User: The target is a DUF507 domain-containing protein from Candidatus Paceibacterota.

Target sequence: MNTNSDYQQVLDTFKEHLLASGVPEQETGFILGRILRKIVEEVAEHIKNTVGEDVINTQQAEIARLFQEKAGQTIDSYRMQVVEKLLAEYEAA

Starting nanobody, numbered sequentially along the chain: QVQLQESGGGLVQAGGSLRLSCAVSGISITNYFMYWYRQAPGKQRELVAIIADLNVTAYADSAKGRFTISRDNTKNTVYLQMDNLKPEDTAVYYCNADTKSGSYWGQGTQVTVSS

A model of the two together, with the target as the first chain:
Amino acid sequence: MNTNSDYQQVLDTFKEHLLASGVPEQETGFILGRILRKIVEEVAEHIKNTVGEDVINTQQAEIARLFQEKAGQTIDSYRMQVVEKLLAEYEAA
Amino acid sequence: QVQLQESGGGLVQAGGSLRLSCAVSGISITNYFMYWYRQAPGKQRELVAIIADLNVTAYADSAKGRFTISRDNTKNTVYLQMDNLKPEDTAVYYCNADTKSGSYWGQGTQVTVSS
């Protein structure tokens, strides 16, 4: 599991949505940056709360394993839930 | 008191590389999300890269595949390695820490990429 690759796929999806909603391409970078920051912060906080702060400095593979074990879902699945929530918030605004 | 100071900018030919540094004092970078932003003349400041807890990194479209964010906890320093630079990467690059007590920014370092 590679967290960099996962975030890029999420950003690509959101960019397509922004363009389809009429956001000018030159403005998409600013909006995507704010969204990426919110996604990263929410996911990281939830992982920390799920696996414990003493695990934060361990390797990412161990963190992913513990998260799946304790939360009953993968980090990727949770990340997508966060994306869908943020997309819904943007559309409602 | 939190202070961020960027360095490593300069003039480089297209296709070249630069490594930016952000020296941080007043907080430990391992406990916070660290960011690189950039601002080109006449444009809004835009996110370039994030390094978060748990060594999670992420990149804006404009940086993916070419830039790498990293950190050295022993030096309390964040880096941005920029490869295959293009004229459109010309901007002032800013380091940012967003904490519960406030959002802190460096003064920026100029990167100029000539064709």
């Amino acid at each position: 599991m590679n967290t960099n690759s996962d975030y890029q796929q999420v950003l690509d999806t959101f960019k397509e949505h922004l363009l389809a909603s009429g956001v000018p391409e030159q403005e998409t970078g600013f909006i995507l940056g704010r969204i990426l920051r919110k996604i990263v912060e929410e996911v990281a906080e939830h992982i920390k709360n799920t696996v414990g702060e003493d695990v934060i400095n361990t390797q990412q593979a161990e963190i992913a394993r513990l998260f799946q074990e304790k939360a009953g879902q993968t980090i990727d699945s949770y990340r997508m839930q966060v994306v869908e929530k943020l997309l819904a918030e943007y559309e409602a605004a | 008191q939190v202070q961020l100071q960027e360095s490593g900018g300069g003039l480089v030919q297209a296709g070249g590389s630069l490594r930016l540094s952000c020296a941080v004092s007043g907080i430990s970078i391992t406990n916070y999300f660290m960011y690189w932003y950039r601002q080109a003349p006449g444009k809004q400041r835009e996110l370039v890269a994030i390094i978060a807890d748990l060594n999670v990194t992420a990149y804006a479209d404009s940086a993916k595949g070419r830039f790498t964010i990293s950190r050295d906890n022993t030096k309390n320093t964040v880096y941005l390695q920029m490869d295959n630079l293009k004229p459109e990467d010309t901007a002032v690059y800013y380091c940012n820490a967003d904490t519960k007590s406030g959002s802190y920014w460096g003064q920026g370092t100029q990167v100029t990429v000539s064709s």

Expert: All structures and binding effects here are computed estimates, untested by experiment.

User: What does the binder change Tyr35His do?

Expert: It scores below the starting design, our template. Tyr35 in CDR1 packs against the target's Arg37 and hydrogen-bonds to it and Glu41. Histidine's shorter side chain may fit less well, but the variant has no reliable pose to confirm that.

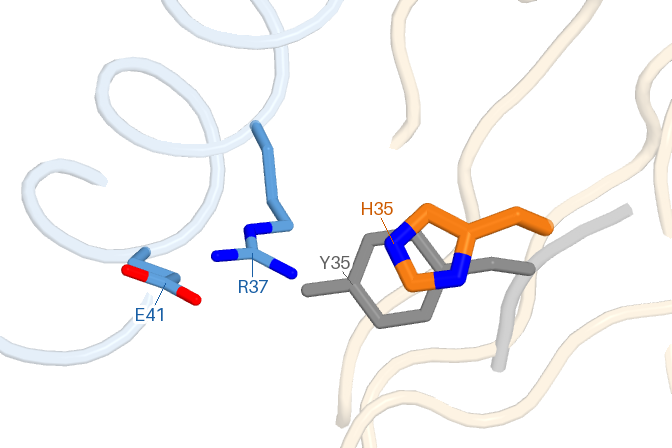
Tyr35His beside target Arg37 and Glu41, with the old side chain gray, the new one orange and target residues blue. The close-ups each come from a single predicted structure, whose polar contacts are dashed; the text goes by what most predictions agree on, which may be fewer bonds.

User: How about Ala58Asp with Asp98Glu?

Expert: Predicted binding is weaker, and the pose uncertain. Ala58 in CDR2 rests on target Tyr7 and Leu36, where a charge is probably unwelcome. Asp98 in CDR3 forms a salt bridge with target Arg37, which longer glutamate might disturb. Either change could be responsible.

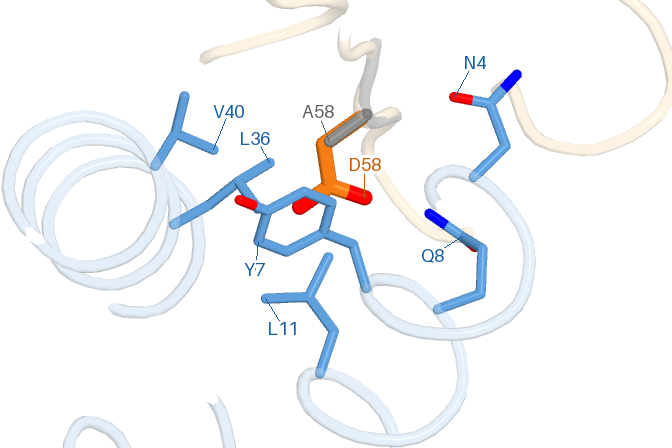
Ala58Asp overlaid on the template's pose, near target Tyr7 and Leu36.

User: And Ile50Trp?

Expert: It underperforms in silico. Ile50 in CDR2 nestles against Leu36, Arg37 and Val40 on a target helix. No dependable placement emerges for the variant, perhaps because tryptophan is too bulky there.

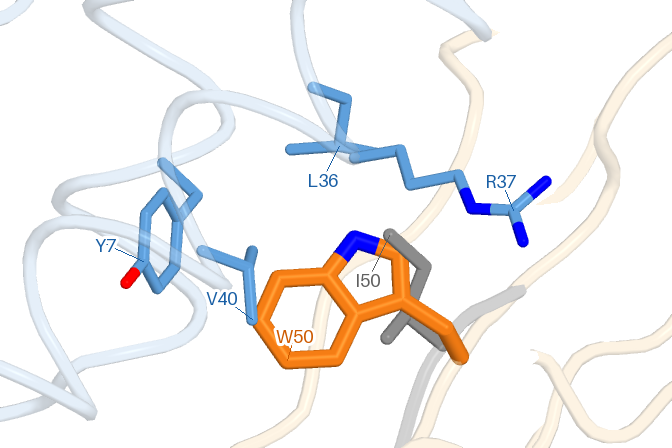
Ile50Trp overlaid on the template's pose, near target Leu36, Arg37 and Val40.

User: What about Thr30Ile and Ala58Ser?

Expert: The pair is inferior by the score and leaves the pose unresolved. Thr30 in CDR1 has no consistent contact to lose. Serine makes position 58 more polar beside target Leu36, a possible cost that cannot be separated from the other change.

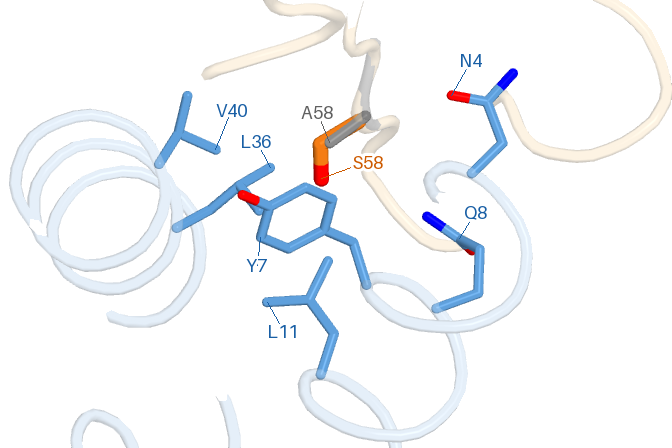
Ala58Ser overlaid on the template's pose, near target Tyr7 and Leu36.

User: Suppose Asn55Asp accompanies Ala58Asp.

Expert: The modelled interface deteriorates, with no trustworthy pose. Asn55 in CDR2 has a backbone hydrogen bond to target Gln60, which aspartate could in principle keep. Suspicion again falls on a charge at 58, though that change is not isolated.

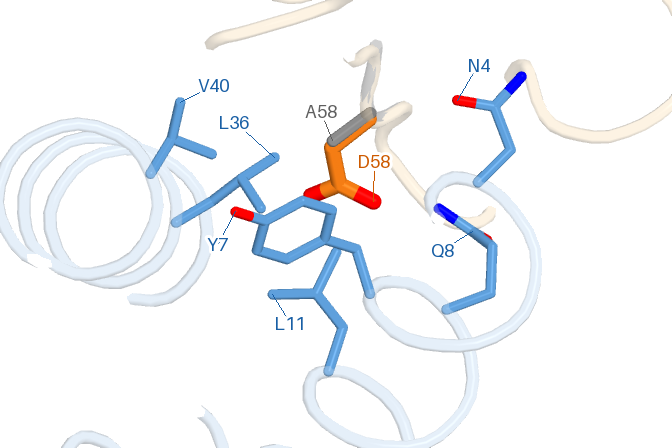
Ala58Asp overlaid on the template's pose, near target Leu36 and Val40.

User: What happens with Leu54Gln and Val56His?

Expert: They score below the template. In CDR2, Leu54 lies against the target's Ile47, Ile56 and Ile63, and Val56 against its Tyr7. Polar replacements plausibly weaken this hydrophobic packing, although their placement is uncertain.

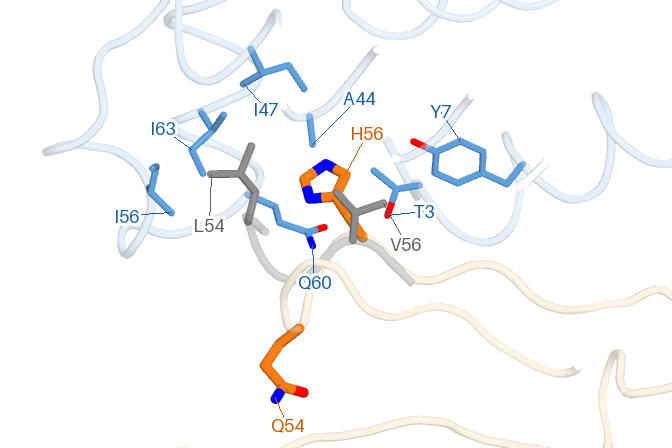
Leu54Gln and Val56His overlaid on the template's pose, near target Tyr7, Ile47, Ile56 and Ile63.

User: And Asp53Tyr with Ala58Lys?

Expert: Binding is predicted to be weaker. Tyrosine cannot make the salt bridge between CDR2's Asp53 and target Lys48, and lysine brings length and charge to the alanine's hydrophobic site. Without a credible pose, both remain suspects.

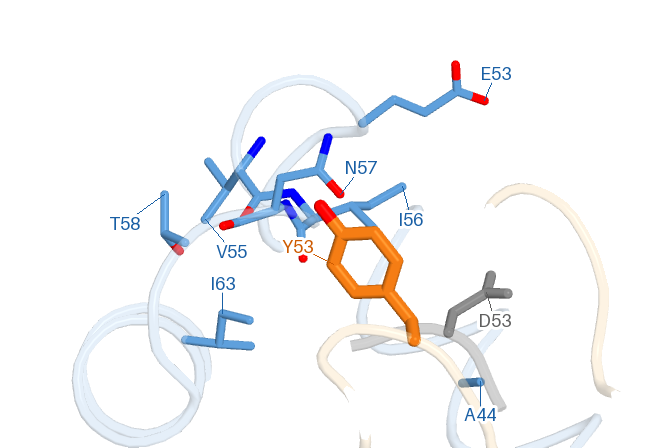
Asp53Tyr overlaid on the template's pose, near target Ala44, Glu53 and Ile56.

User: How do Asn96Ser and Asp98Ile fare in CDR3?

Expert: They underperform in silico, and no clear pose forms. Asn96 only grazes target Arg37, while Asp98 pairs with its charge. Losing that attraction may outweigh any relief from removing an acid near target Glu41.

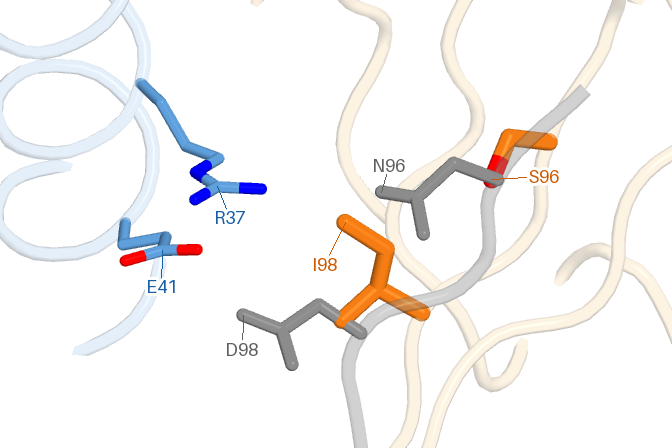
Asn96Ser and Asp98Ile beside target Arg37 and Glu41.

User: What about Phe33Tyr with Leu54Ile?

Expert: This step scores far above the template and replaces it. Phe33 in CDR1 lies on target Glu41 and Ala44; tyrosine lies on Val40 and Glu41, and its hydroxyl allows a hydrogen bond to Glu45. Ile54 keeps the target's Ile47 and Ile56, trading Ile63 and a backbone bond to Gln60 for packing on Ala44 and Lys48.

Binder Val56 also shifts from target Tyr7 to Val43 and Ala44, and binder Tyr35 loses its hydrogen bonds, so those appear dispensable. A better fit along the helix may explain the gain, but neither change can be credited alone.

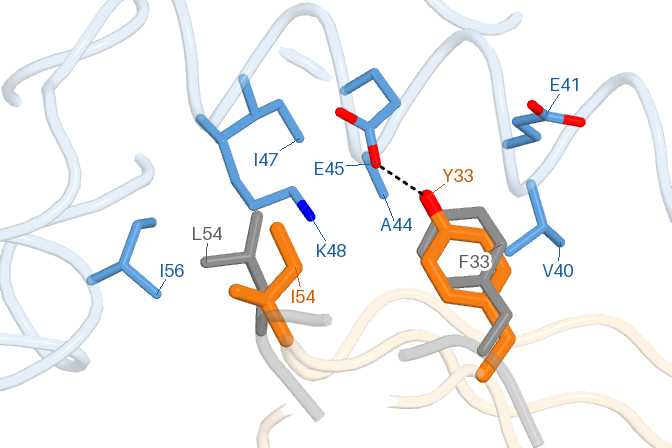
Phe33Tyr and Leu54Ile among target Val40, Glu41, Ala44, Glu45, Ile47, Lys48 and Ile56.

User: What if Tyr33Phe comes with Ala52Asp?

Expert: The modelled interface deteriorates sharply, leaving no reliable pose. Phenylalanine lacks the hydroxyl for bonding to target Glu45. Ala52 in CDR2 just brushes target Val40 and Ala44, so aspartate may also bury a charge on a nonpolar surface.

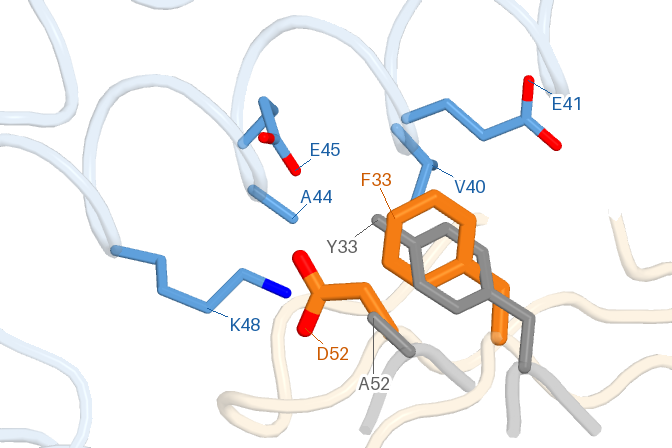
Tyr33Phe and Ala52Asp near target Val40, Ala44 and Glu45.

User: And Asn31Arg?

Expert: It outperforms the template in silico and is carried forward. Neither residue at this CDR1 position touches the target consistently. Binder Asn55 regains a backbone hydrogen bond to target Gln60, but the contacts do not explain how arginine helps.

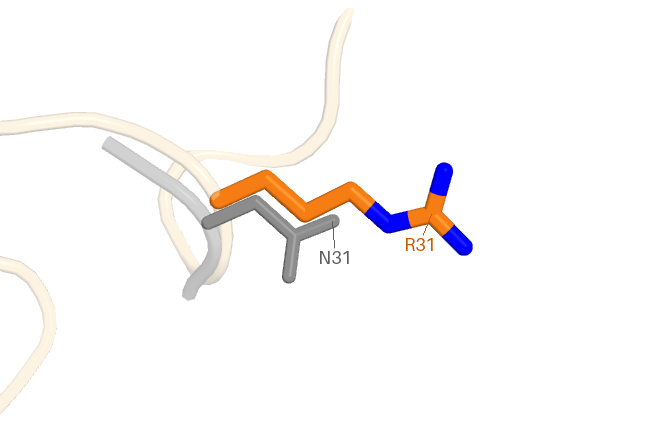
Asn31Arg, with no target residue close enough to be drawn.

User: What does Val56Arg do?

Expert: Predicted binding is much weaker. Binder Val56 now sits on the target's Val40, Val43 and Ala44. A long, charged side chain probably suits that nonpolar patch poorly, and the variant cannot be placed with confidence.

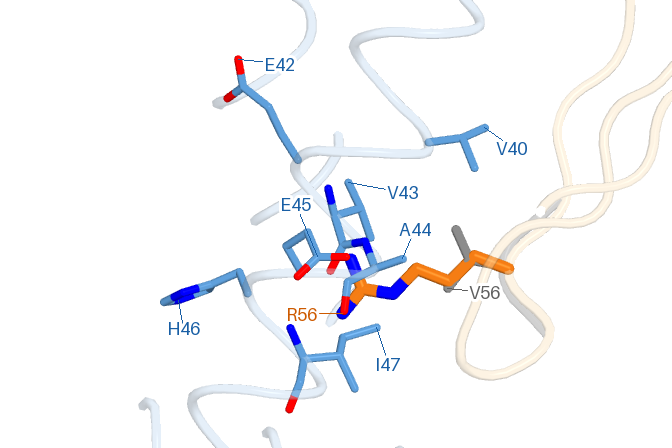
Val56Arg overlaid on the template's pose, near target Val40, Val43 and Ala44.

User: How about Tyr35Trp with Ile50Val?

Expert: The result is far inferior by the score. Tryptophan still packs on target Arg37, but the smaller Val50 keeps Val40 while losing Leu36 and Arg37. Binder Val56 comes away from target Val40 and Ala44, and the Asn55 backbone bond disappears. The pair seems to loosen the hydrophobic center.

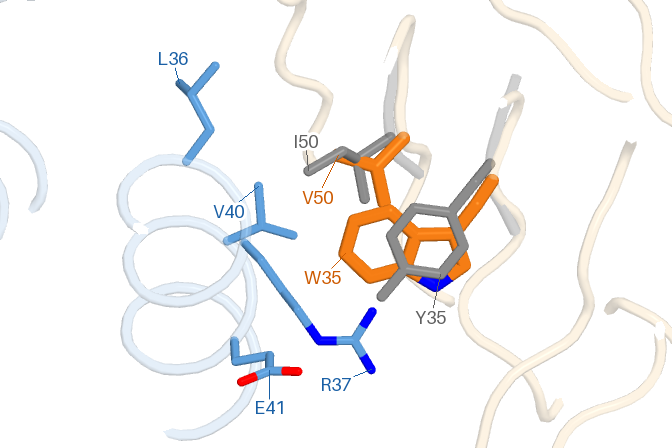
Tyr35Trp and Ile50Val beside target Leu36, Arg37, Val40 and Glu41.

User: And Tyr35Trp with Ile50Phe?

Expert: This scores far below the template, with no settled pose. Tyr35 and Ile50 both lean on target Arg37, so enlarging them together may crowd the helix. Tryptophan is shared with the previous step and could contribute to both losses.

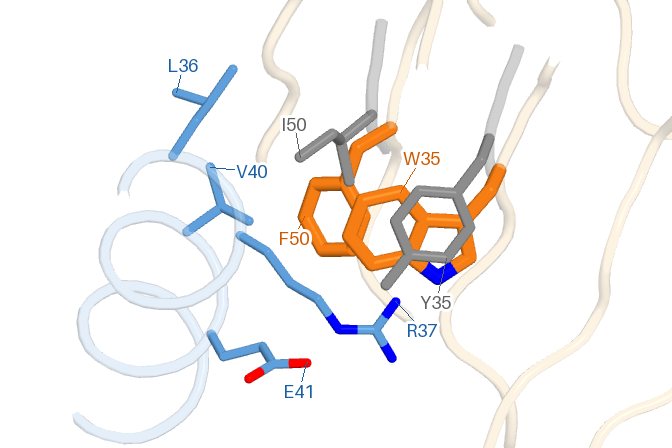
Tyr35Trp and Ile50Phe beside target Leu36, Arg37, Val40 and Glu41.

User: What comes of Ala52Ser?

Expert: The modelled interface improves, making this the template. Serine, like alanine, only skims target Val40 and Ala44. Elsewhere, binder Arg31 gains packing on target Ile56, while Asn55 loses its backbone bond to target Gln60. A subtle loop adjustment is possible, but serine's own contacts do not explain the gain.

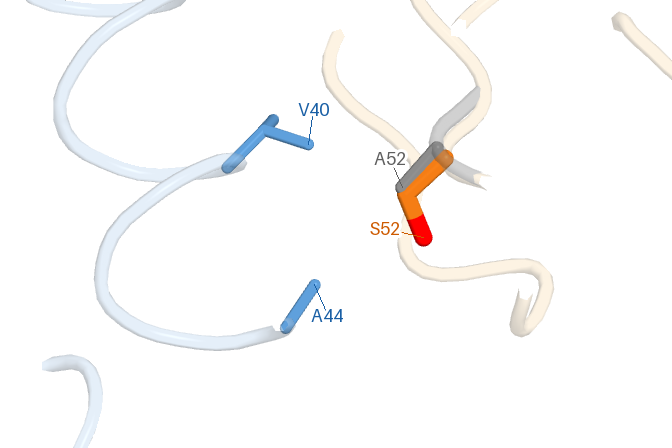
Ala52Ser beside target Val40 and Ala44.

User: And Arg31Tyr?

Expert: It underperforms badly in silico. In this template, Arg31 forms a salt bridge with Glu53 and packs on Ile56, both in a target loop. Tyrosine cannot supply the charge, which may be why the pose becomes uncertain.

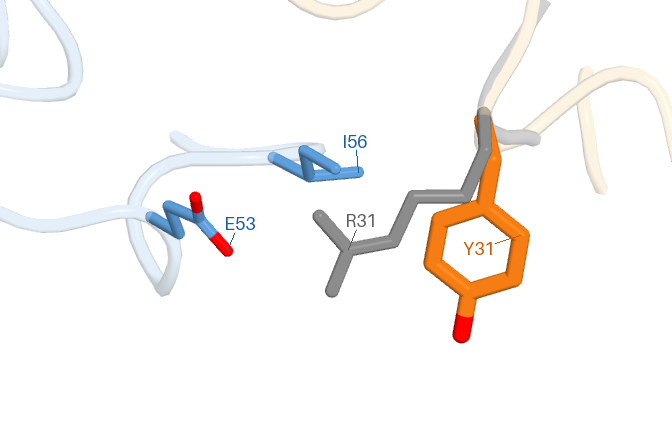
Arg31Tyr overlaid on the template's pose, near target Glu53 and Ile56.

User: Which design is best overall?

Expert: The one carrying Asn31Arg, Phe33Tyr, Ala52Ser and Leu54Ile. It scores far above the start and has a confidently predicted interface.

Its sequence: QVQLQESGGGLVQAGGSLRLSCAVSGISITRYYMYWYRQAPGKQRELVAIISDINVTAYADSAKGRFTISRDNTKNTVYLQMDNLKPEDTAVYYCNADTKSGSYWGQGTQVTVSS

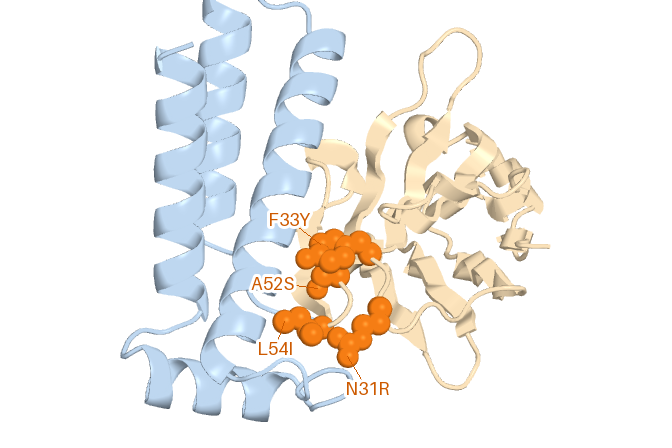
The whole final complex, with the target pale blue, the binder pale orange and side chains differing from the start as orange spheres.

User: What does this target want from a binder?

Expert: The predictions favor medium-sized hydrophobic side chains along the target helix from Leu36 to Lys48, supplied by binder Ile50, Ile54 and Val56, with framework Leu47 and the small Ala58 covering Leu36. Position 52 does best with a small, uncharged serine. Tyrosines suit binder positions 33 and 35, the former bonding to target Glu45 and the latter resting on target Arg37.

Around this center, the models pair opposite charges: binder Arg31 with target Glu53, and binder Asp53 with target Lys48. The unchanged framework adds Asp61 and Lys64, facing target Lys15 and Asp12.

The predictions disfavor resizing binder positions 35 and 50, placing charged or polar groups at 54, 56 or 58, and replacing Arg31 with an uncharged ring. They also lean toward keeping the aspartates at 53 and 98. Support is clearest for Tyr35, Ile50, Val56, Ser52 and Arg31, where single changes isolate the effect; the other preferences rest on paired changes or on contacts alone.